# Side chains at the interface with a YlxR domain-containing protein

The target is the YlxR domain-containing protein from Luteimicrobium subarcticum: MSYAPHESAPRTGSSGLPTSDDRRSQGPVGPAGPVRTCIGCRERVPRSDLVRLVVRQDGAPALVVDAACRMPGRGAWLHPRVRCLELAERRHAFTRALRHSGPLDTDDVRRFVAEHQE

The starting design is a 73-residue minibinder: QFPFPEEFDEEDREFAQDMIKKIKKSGNPKKMLNYYYKTFMSYFKSLDEDDKEDKKFFKNNIKYIKKLKKLLQ

Computed backbone of the complex, before any changes:
Amino acid sequence: MSYAPHESAPRTGSSGLPTSDDRRSQGPVGPAGPVRTCIGCRERVPRSDLVRLVVRQDGAPALVVDAACRMPGRGAWLHPRVRCLELAERRHAFTRALRHSGPLDTDDVRRFVAEHQE
Amino acid sequence: QFPFPEEFDEEDREFAQDMIKKIKKSGNPKKMLNYYYKTFMSYFKSLDEDDKEDKKFFKNNIKYIKKLKKLLQ
Repeated sequence: MSYAPHESAPRTGSSGLPTSDDRRSQGPVGPAGPVRTCIGCRERVPRSDLVRLVVRQDGAPALVVDAACRMPGRGAWLHPRVRCLELAERRHAFTRALRHSGPLDTDDVRRFVAEHQE
Repeated sequence: QFPFPEEFDEEDREFAQDMIKKIKKSGNPKKMLNYYYKTFMSYFKSLDEDDKEDKKFFKNNIKYIKKLKKLLQ
């Protein structure tokens, strides 16, 4: 319903408040991107900071990274950092978030996180 | 029959149905119920006071498992 917004939201400049000042008077108002909660640290952050995880059901159940956000099913969102993965595992958060009541192979996520921390 | 507690919402029922499906498939429902009880009790005890929603989720499932174990006795 609004006009076509077309900006990428840049980083804020002052005091942490986004000025969106925009000096643009009509500038495109970037929508605040969608916000999600990291399942590890529980912080609410822009979705672009997180990766989507889903359970792959064909074969032994495995937790996999859905980088393109195109896989169907229930997902969870995680900072791609070792600390957040460890918090989620210690809290057993994937069981509730993904409605999965048995073991999950987490190798794909661990590999993804290791690659993105370097 | 496996009646759900009234406080279960749709997500709680979906999780419980997944668990029941796995219990029925196992061929040894008593052993599977004991496994889930032990596992969720361990999860519940490992959670901090700040994890109230997760603690409540596992507590409610432990309670449900206790009822299922009674029905199978």

Every structure and outcome here is a prediction; nothing has been measured.

## The binder's loop and first helix

Versus the starting design, our first reference, changing the binder's Leu47 to Arg is predicted to make binding far worse. This loop leucine rests against target Arg91, whereas the mutant cannot be placed reliably on the target. Repulsion between the two arginines is a likely cause. The change is dropped, as is any that fails to improve on the reference.

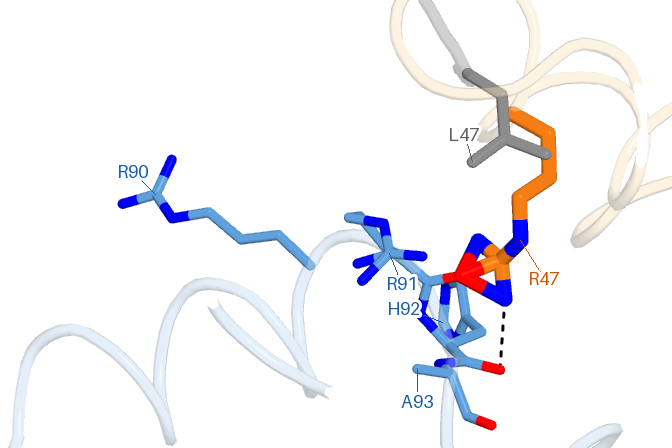
Leu47 to Arg near target Arg91 and His92, with the old side chain gray, the new one orange and target residues blue. Dashes in these pictures mark polar contacts in a single prediction; the text goes by what most predictions agree on, which may be fewer bonds.

When it comes to Phe15 to Val, predicted binding gets better, and this mutant becomes the reference. The smaller side chain in helix 1 still touches target Thr95 and Arg99 but leaves Ser101. It may let the helix settle more comfortably, since binder Glu11 gains a salt bridge to target Arg96, and the backbone of binder Met19 gains a hydrogen bond to target Ser101. Binder Asp51 loses its bridge to target Arg91.

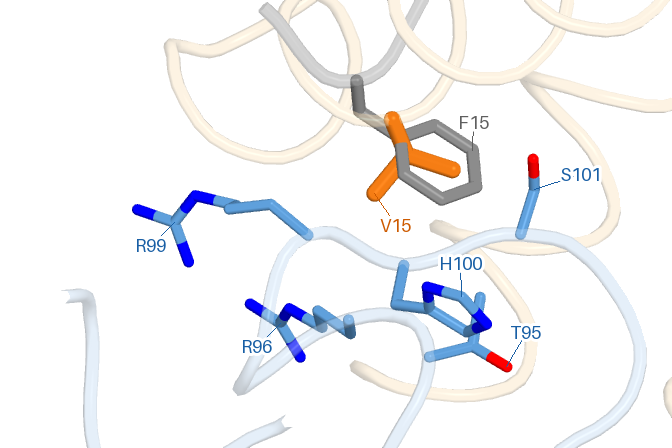
Phe15 to Val beside target Thr95, Arg99 and Ser101.

With Asp51 to Glu in place, the binder is expected to bind worse. This loop position stays against target Arg91 but loses its salt bridge to target Arg42. The charge is unchanged, so the extra length probably fits less well.

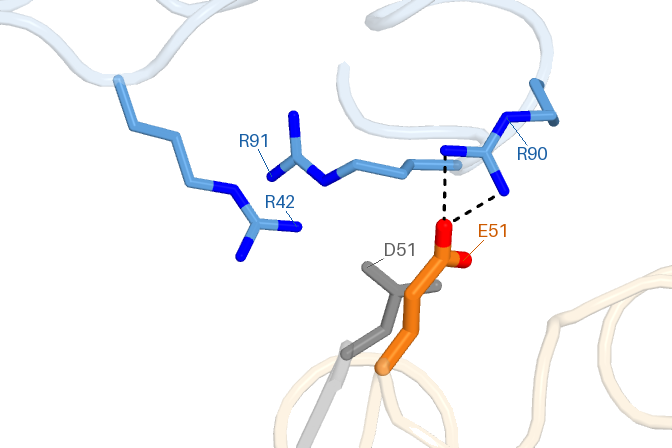
Asp51 to Glu near target Arg42 and Arg91.

## Around target His92 and Thr95

For predicted binding, Phe4 to Leu with Phe58 to Tyr is roughly inconsequential. Loop position 4 has no lasting target contact in either form. In helix 3, Tyr58 keeps the ring against target His92 and adds a hydrogen bond to its backbone, but gives up target Thr95, perhaps an even trade.

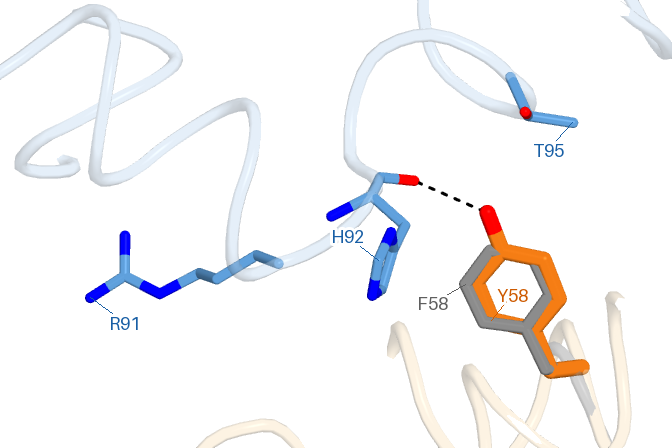
Phe58 to Tyr beside target His92 and Thr95.

The predicted affinity of the mutant combining Asp54 to Tyr and Phe58 to Tyr increases, and both changes enter the reference. Position 54, also in helix 3, exchanges salt bridges with target Arg42 and Arg91 for packing against Arg91, Ala93 and Arg96. Tyr58 behaves as before, and binder Asp51 regains its bridge to target Arg91. Arginine offers a flat end and a hydrocarbon stalk, which may suit the new ring, though Tyr54 is not tested alone.

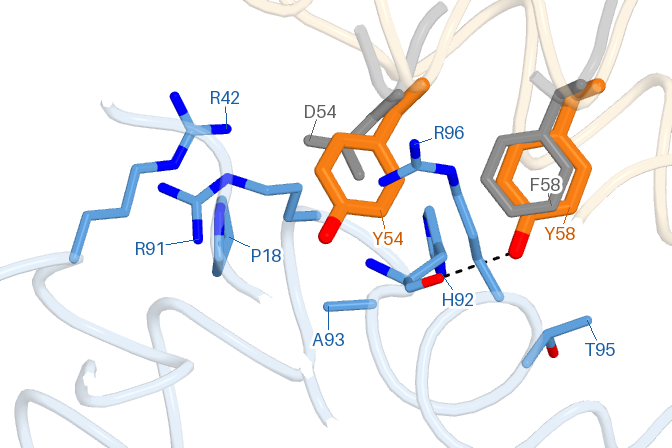
Asp54 to Tyr and Phe58 to Tyr among target Arg91, His92, Ala93 and Arg96.

Against this reference, Val15 to Phe with Ser46 to Glu is predicted to bind far worse. Phe15 reaches further, to target His100 and Ser101, and Glu46 in helix 2 keeps serine's hydrogen bond to target His92. However, binder Glu11 and Phe57 lose packing against target Arg96 and Thr95, respectively. This fits the earlier preference for valine, although Glu46 may contribute.

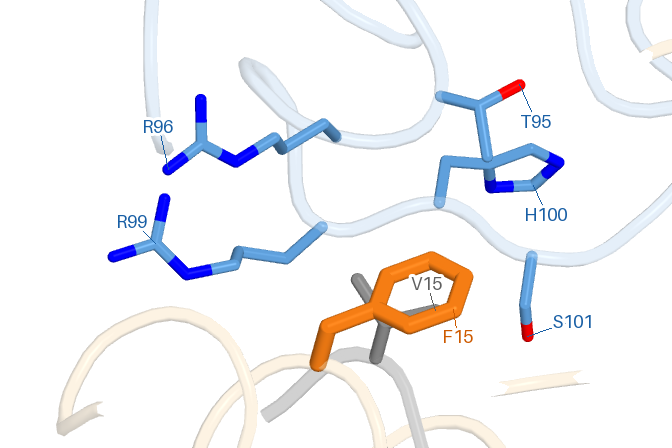
Val15 to Phe beside target Thr95, Arg99, His100 and Ser101.

## Target Ser101 and the arginines

With Met19 to Leu, Tyr36 to Arg and Asp51 to Tyr, modelled binding gets far worse. In the reference, the Met19 backbone and helix 2's Tyr36 hydrogen-bond to target Ser101, while Asp51 pairs with target Arg91. The mutant has no dependable bound arrangement. Removing an acid and adding a base may be costly against so many arginines, but the changes cannot be separated.

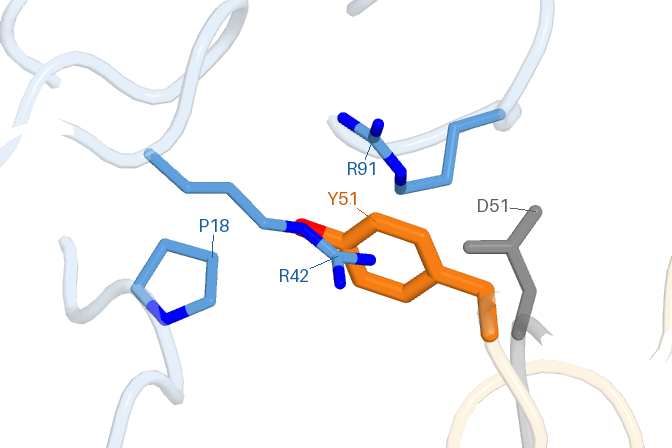
Asp51 to Tyr, overlaid on the reference pose, near target Arg42 and Arg91.

Carrying Glu11 to Asp and Phe40 to Leu, the binder is expected to bind far worse. Asp11 in helix 1 preserves the packing and salt bridges with target Arg96 and Arg99. Phe40 in helix 2 only grazes target Thr95 and Ser101, and leucine makes no steady contact. Binder Met19 also loses its bond to target Ser101. These modest differences do not readily explain so large a drop.

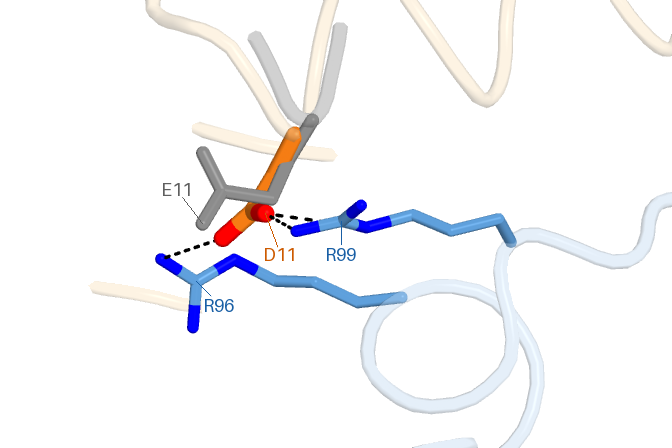
Glu11 to Asp beside target Arg96 and Arg99.

For computed binding, Glu14 to Asp with Lys66 to Glu is beneficial, and both are kept. In helix 1, Asp14 retains packing and a salt bridge with target Arg99 but loses the bridge to target Arg74. Position 66 in helix 3 stays clear of the target. The contacts show no gain, though a more negative binder may suit this positive site.

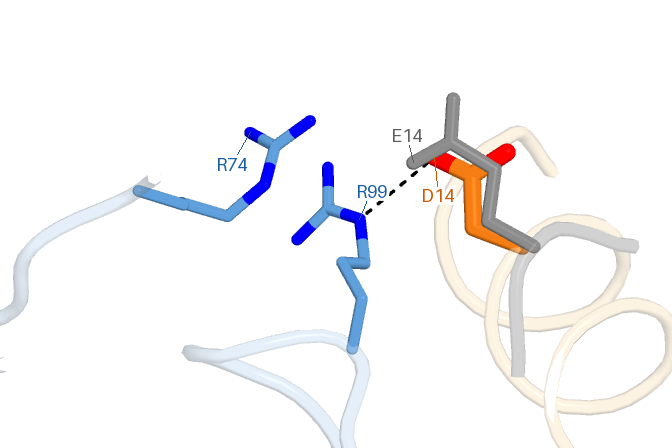
Glu14 to Asp near target Arg74 and Arg99.

## The aromatic side chains of helices 2 and 3

Predicted affinity decreases sharply for Asp51 to Glu with Phe57 to Tyr. Glu51 keeps the contacts with target Arg91, while the helix 3 ring at 57 stays on target Arg96 but swaps target Thr95 for target Leu17. Binder Asp9 gains contacts, including a bridge to target Arg96, but binder Val15, Ser46 and Tyr54 lose theirs with target Thr95, His92 and Arg96, respectively. The pair seems to disturb the wider fit.

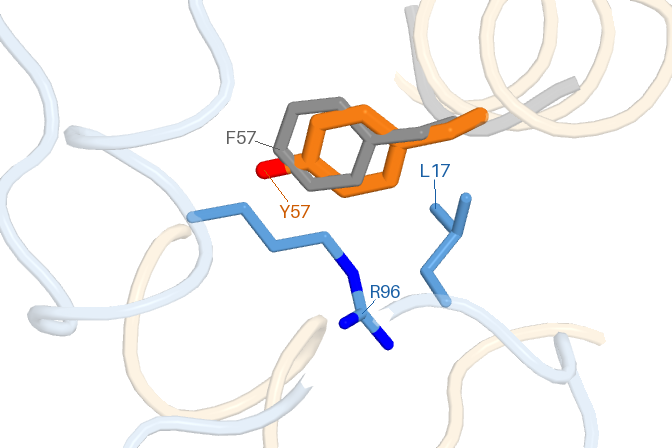
Phe57 to Tyr near target Leu17 and Arg96, with the old binder overlaid on the new pose.

Compared with the reference, Tyr36 to Trp with Tyr43 to Phe is predicted to bind worse. In helix 2, Phe43 still lies against target His92, and Trp36 still touches target Ser101 but now hydrogen-bonds to its backbone. Binder Met19 loses its bond to that serine, and binder Lys22 switches to it from target His100. The larger ring may upset this polar network, though the missing hydroxyl at 43 could also matter.

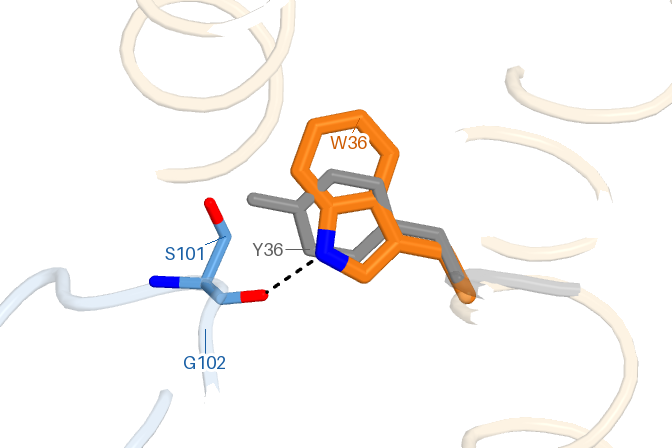
Tyr36 to Trp near target Ser101 and Gly102, with the old binder overlaid on the new pose.

As for Tyr43 to Leu with Phe57 to Trp, predicted binding gets far worse. The original rings cover target His92 (Tyr43) and target Thr95 and Arg96 (Phe57). With one removed and the other enlarged, no convincing complex emerges, which suggests that shape matters at one or both sites.

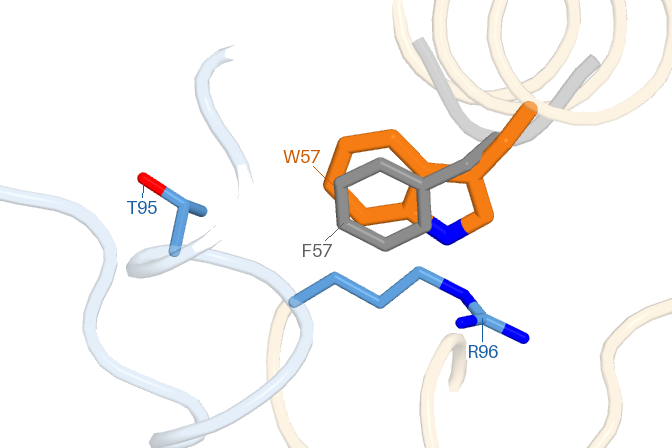
Phe57 to Trp, overlaid on the reference pose, beside target Thr95 and Arg96.

With Glu11 to Gln, Phe57 to Trp and Tyr58 to Arg in place, expected binding is far worse. The placement is again too uncertain to read new contacts. The changes remove an acid beside target Arg96 and Arg99, repeat the bulky Trp57, and replace the ring on target His92 with a positive charge, so no single cause stands out.

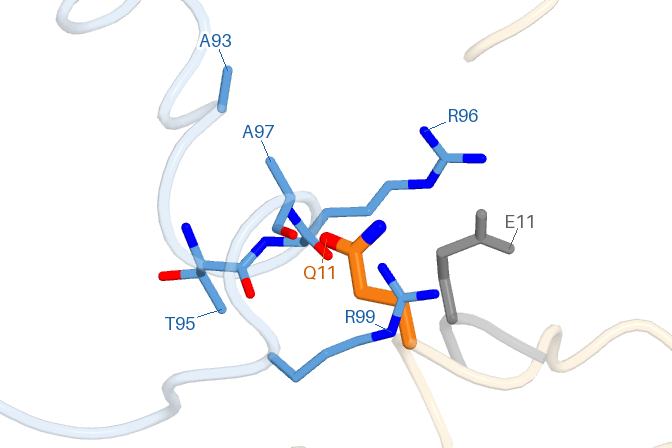
Glu11 to Gln, overlaid on the reference pose, near target Arg96 and Arg99.

## Outlying positions and the contacts with target Arg91, Arg96 and Arg99

Together, Pro3 to Glu, Lys21 to Arg and Asn61 to Leu benefit predicted binding, and all three join the reference. They sit in the opening loop, helix 1 and helix 3, and none steadily touches the target before or after. Contacts therefore cannot explain the result; overall charge or a steadier fold might.

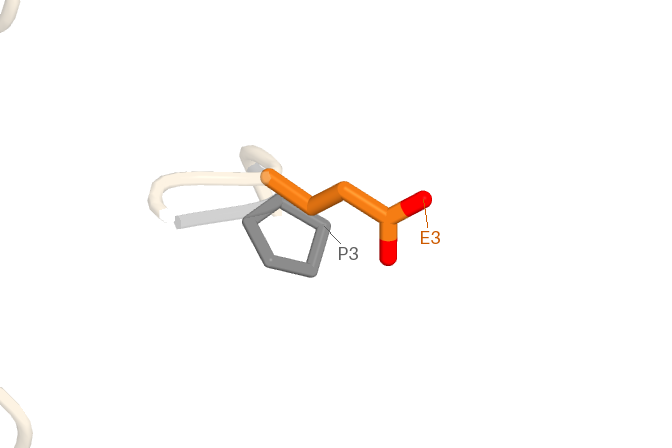
Pro3 to Glu, with no target residue near enough to draw.

The modelled affinity of the Asp9 to Pro and Asp51 to Gly mutant decreases. These loop acids form salt bridges with target Arg96 and Arg91, respectively, and neither replacement holds a contact. Binder Glu11 also loses its bridge to target Arg99, and binder Tyr54 comes off target Arg96. Lost charge pairing and altered loop flexibility are both plausible causes.

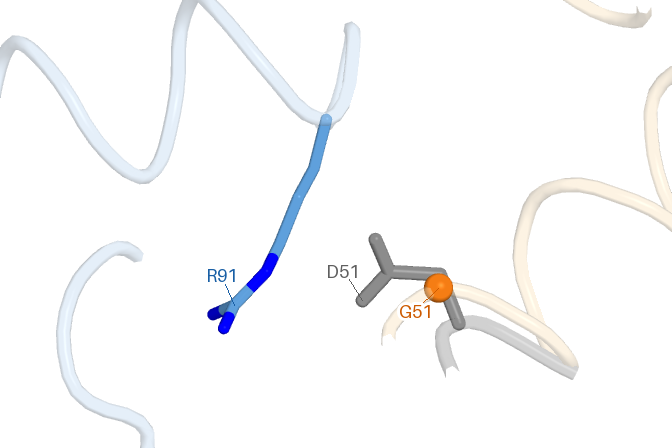
Asp51 to Gly beside target Arg91.

Versus the reference, Glu11 to Val is predicted to bind about equally well, so Glu11 stays. Valine gives up the salt bridges to target Arg96 and Arg99 but still nestles against both, while binder Val15 slips off target Thr95. The charge at position 11 appears dispensable.

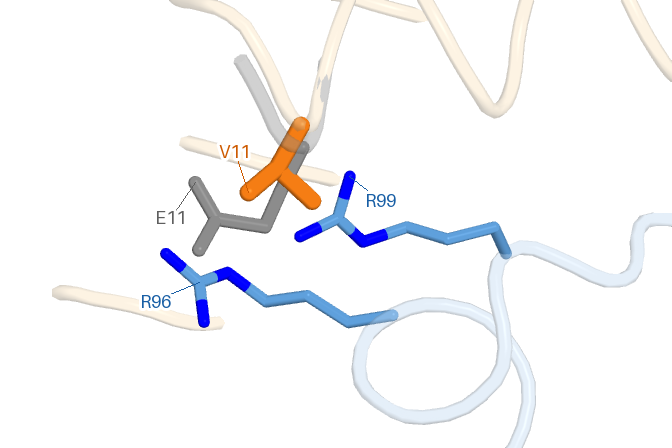
Glu11 to Val beside target Arg96 and Arg99.

Turning to Val15 to Gln with Asp51 to Ser, predicted binding gets far worse. Where valine lies against target Thr95, Arg99 and Ser101, glutamine only brushes Thr95, Arg96 and Arg99. Ser51 loses the salt bridge and scarcely reaches target Arg91. The binder shifts, and its Glu11 and Asp18 lose contacts too, perhaps because two separate footholds weaken at once.

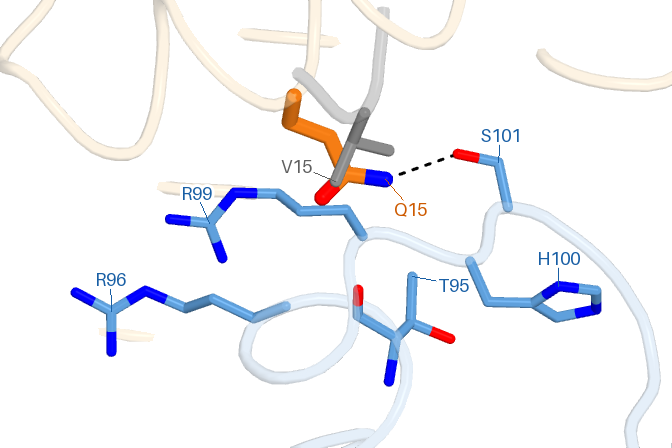
Val15 to Gln near target Thr95, Arg96, Arg99 and Ser101.

With Glu11 to Asn and Tyr54 to Phe, the binder is expected to bind much the same, and neither is kept. Asn11 stays against target Arg96 and Arg99, with a hydrogen bond to Arg99 replacing the salt bridges. Phe54 covers target Arg91, Ala93 and Arg96 as tyrosine does, suggesting that the ring matters more than its hydroxyl.

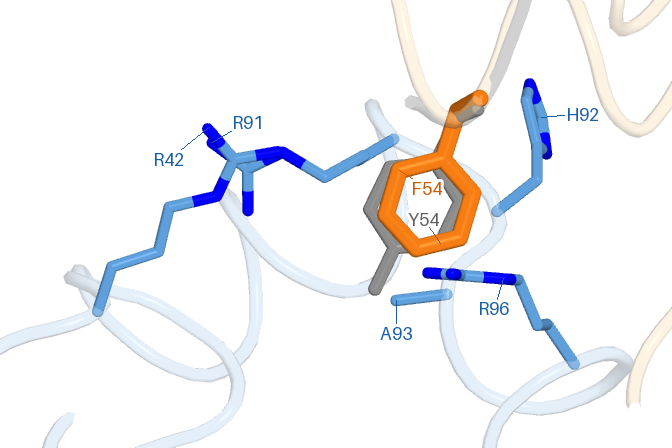
Tyr54 to Phe among target Arg91, Ala93 and Arg96.

For predicted binding, combining Tyr35 to Trp, Leu47 to Val and Phe57 to Tyr is harmful. Trp35 in helix 2 remains on target Pro103, and Val47 on target Arg91. As in the other Tyr57 mutant, binder positions 57 and 15 leave target Thr95, and binder Ser46 loses target His92. New hydrogen bonds to the target backbone apparently do not compensate. The recurring pattern casts suspicion on Tyr57 without isolating it.

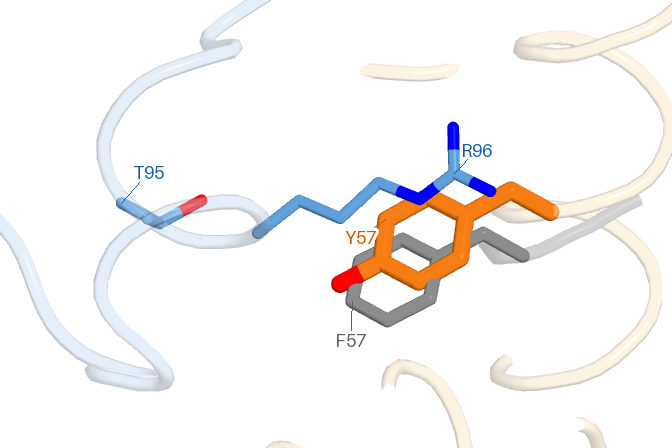
Phe57 to Tyr beside target Thr95 and Arg96.

## The whole interface

The best design overall is the last reference: QFEFPEEFDEEDRDVAQDMIRKIKKSGNPKKMLNYYYKTFMSYFKSLDEDDKEYKKFYKNLIKYIEKLKKLLQ

It carries Pro3 to Glu, Glu14 to Asp, Phe15 to Val, Lys21 to Arg, Asp54 to Tyr, Phe58 to Tyr, Asn61 to Leu and Lys66 to Glu. It is predicted to bind far better than the start, with a confidently modelled interface.

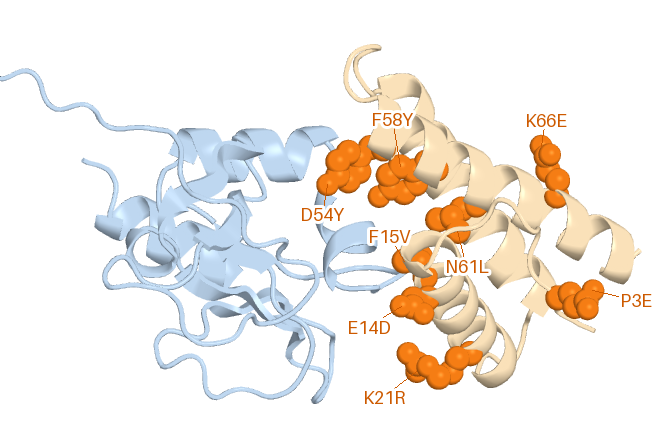
The final complex, with the target pale blue, the binder pale orange and side chains that differ from the start as orange spheres.

The predictions favor a binder that meets the target's arginines with both packing and negative charge. That means Leu47 and Asp51 at target Arg91, Tyr or Phe at position 54, Phe57 over target Thr95 and Arg96, and a compact Val15 against target Thr95 and Arg99. Binder acids at 9, 14 and 53 add salt bridges, while position 11 tolerates Val or Asn. Binder Tyr43, Ser46 and Tyr58 surround target His92, and binder Asp18, Tyr36 and the Met19 backbone hydrogen-bond to target Ser101.

The predictions disfavor Arg47, Phe15 and Glu51 in the binder. On the weaker evidence of combined changes, they also advise against other replacements of Asp51, larger rings at 36 or 57, arginine at 36 or 58, and leucine in place of the rings at 40 or 43.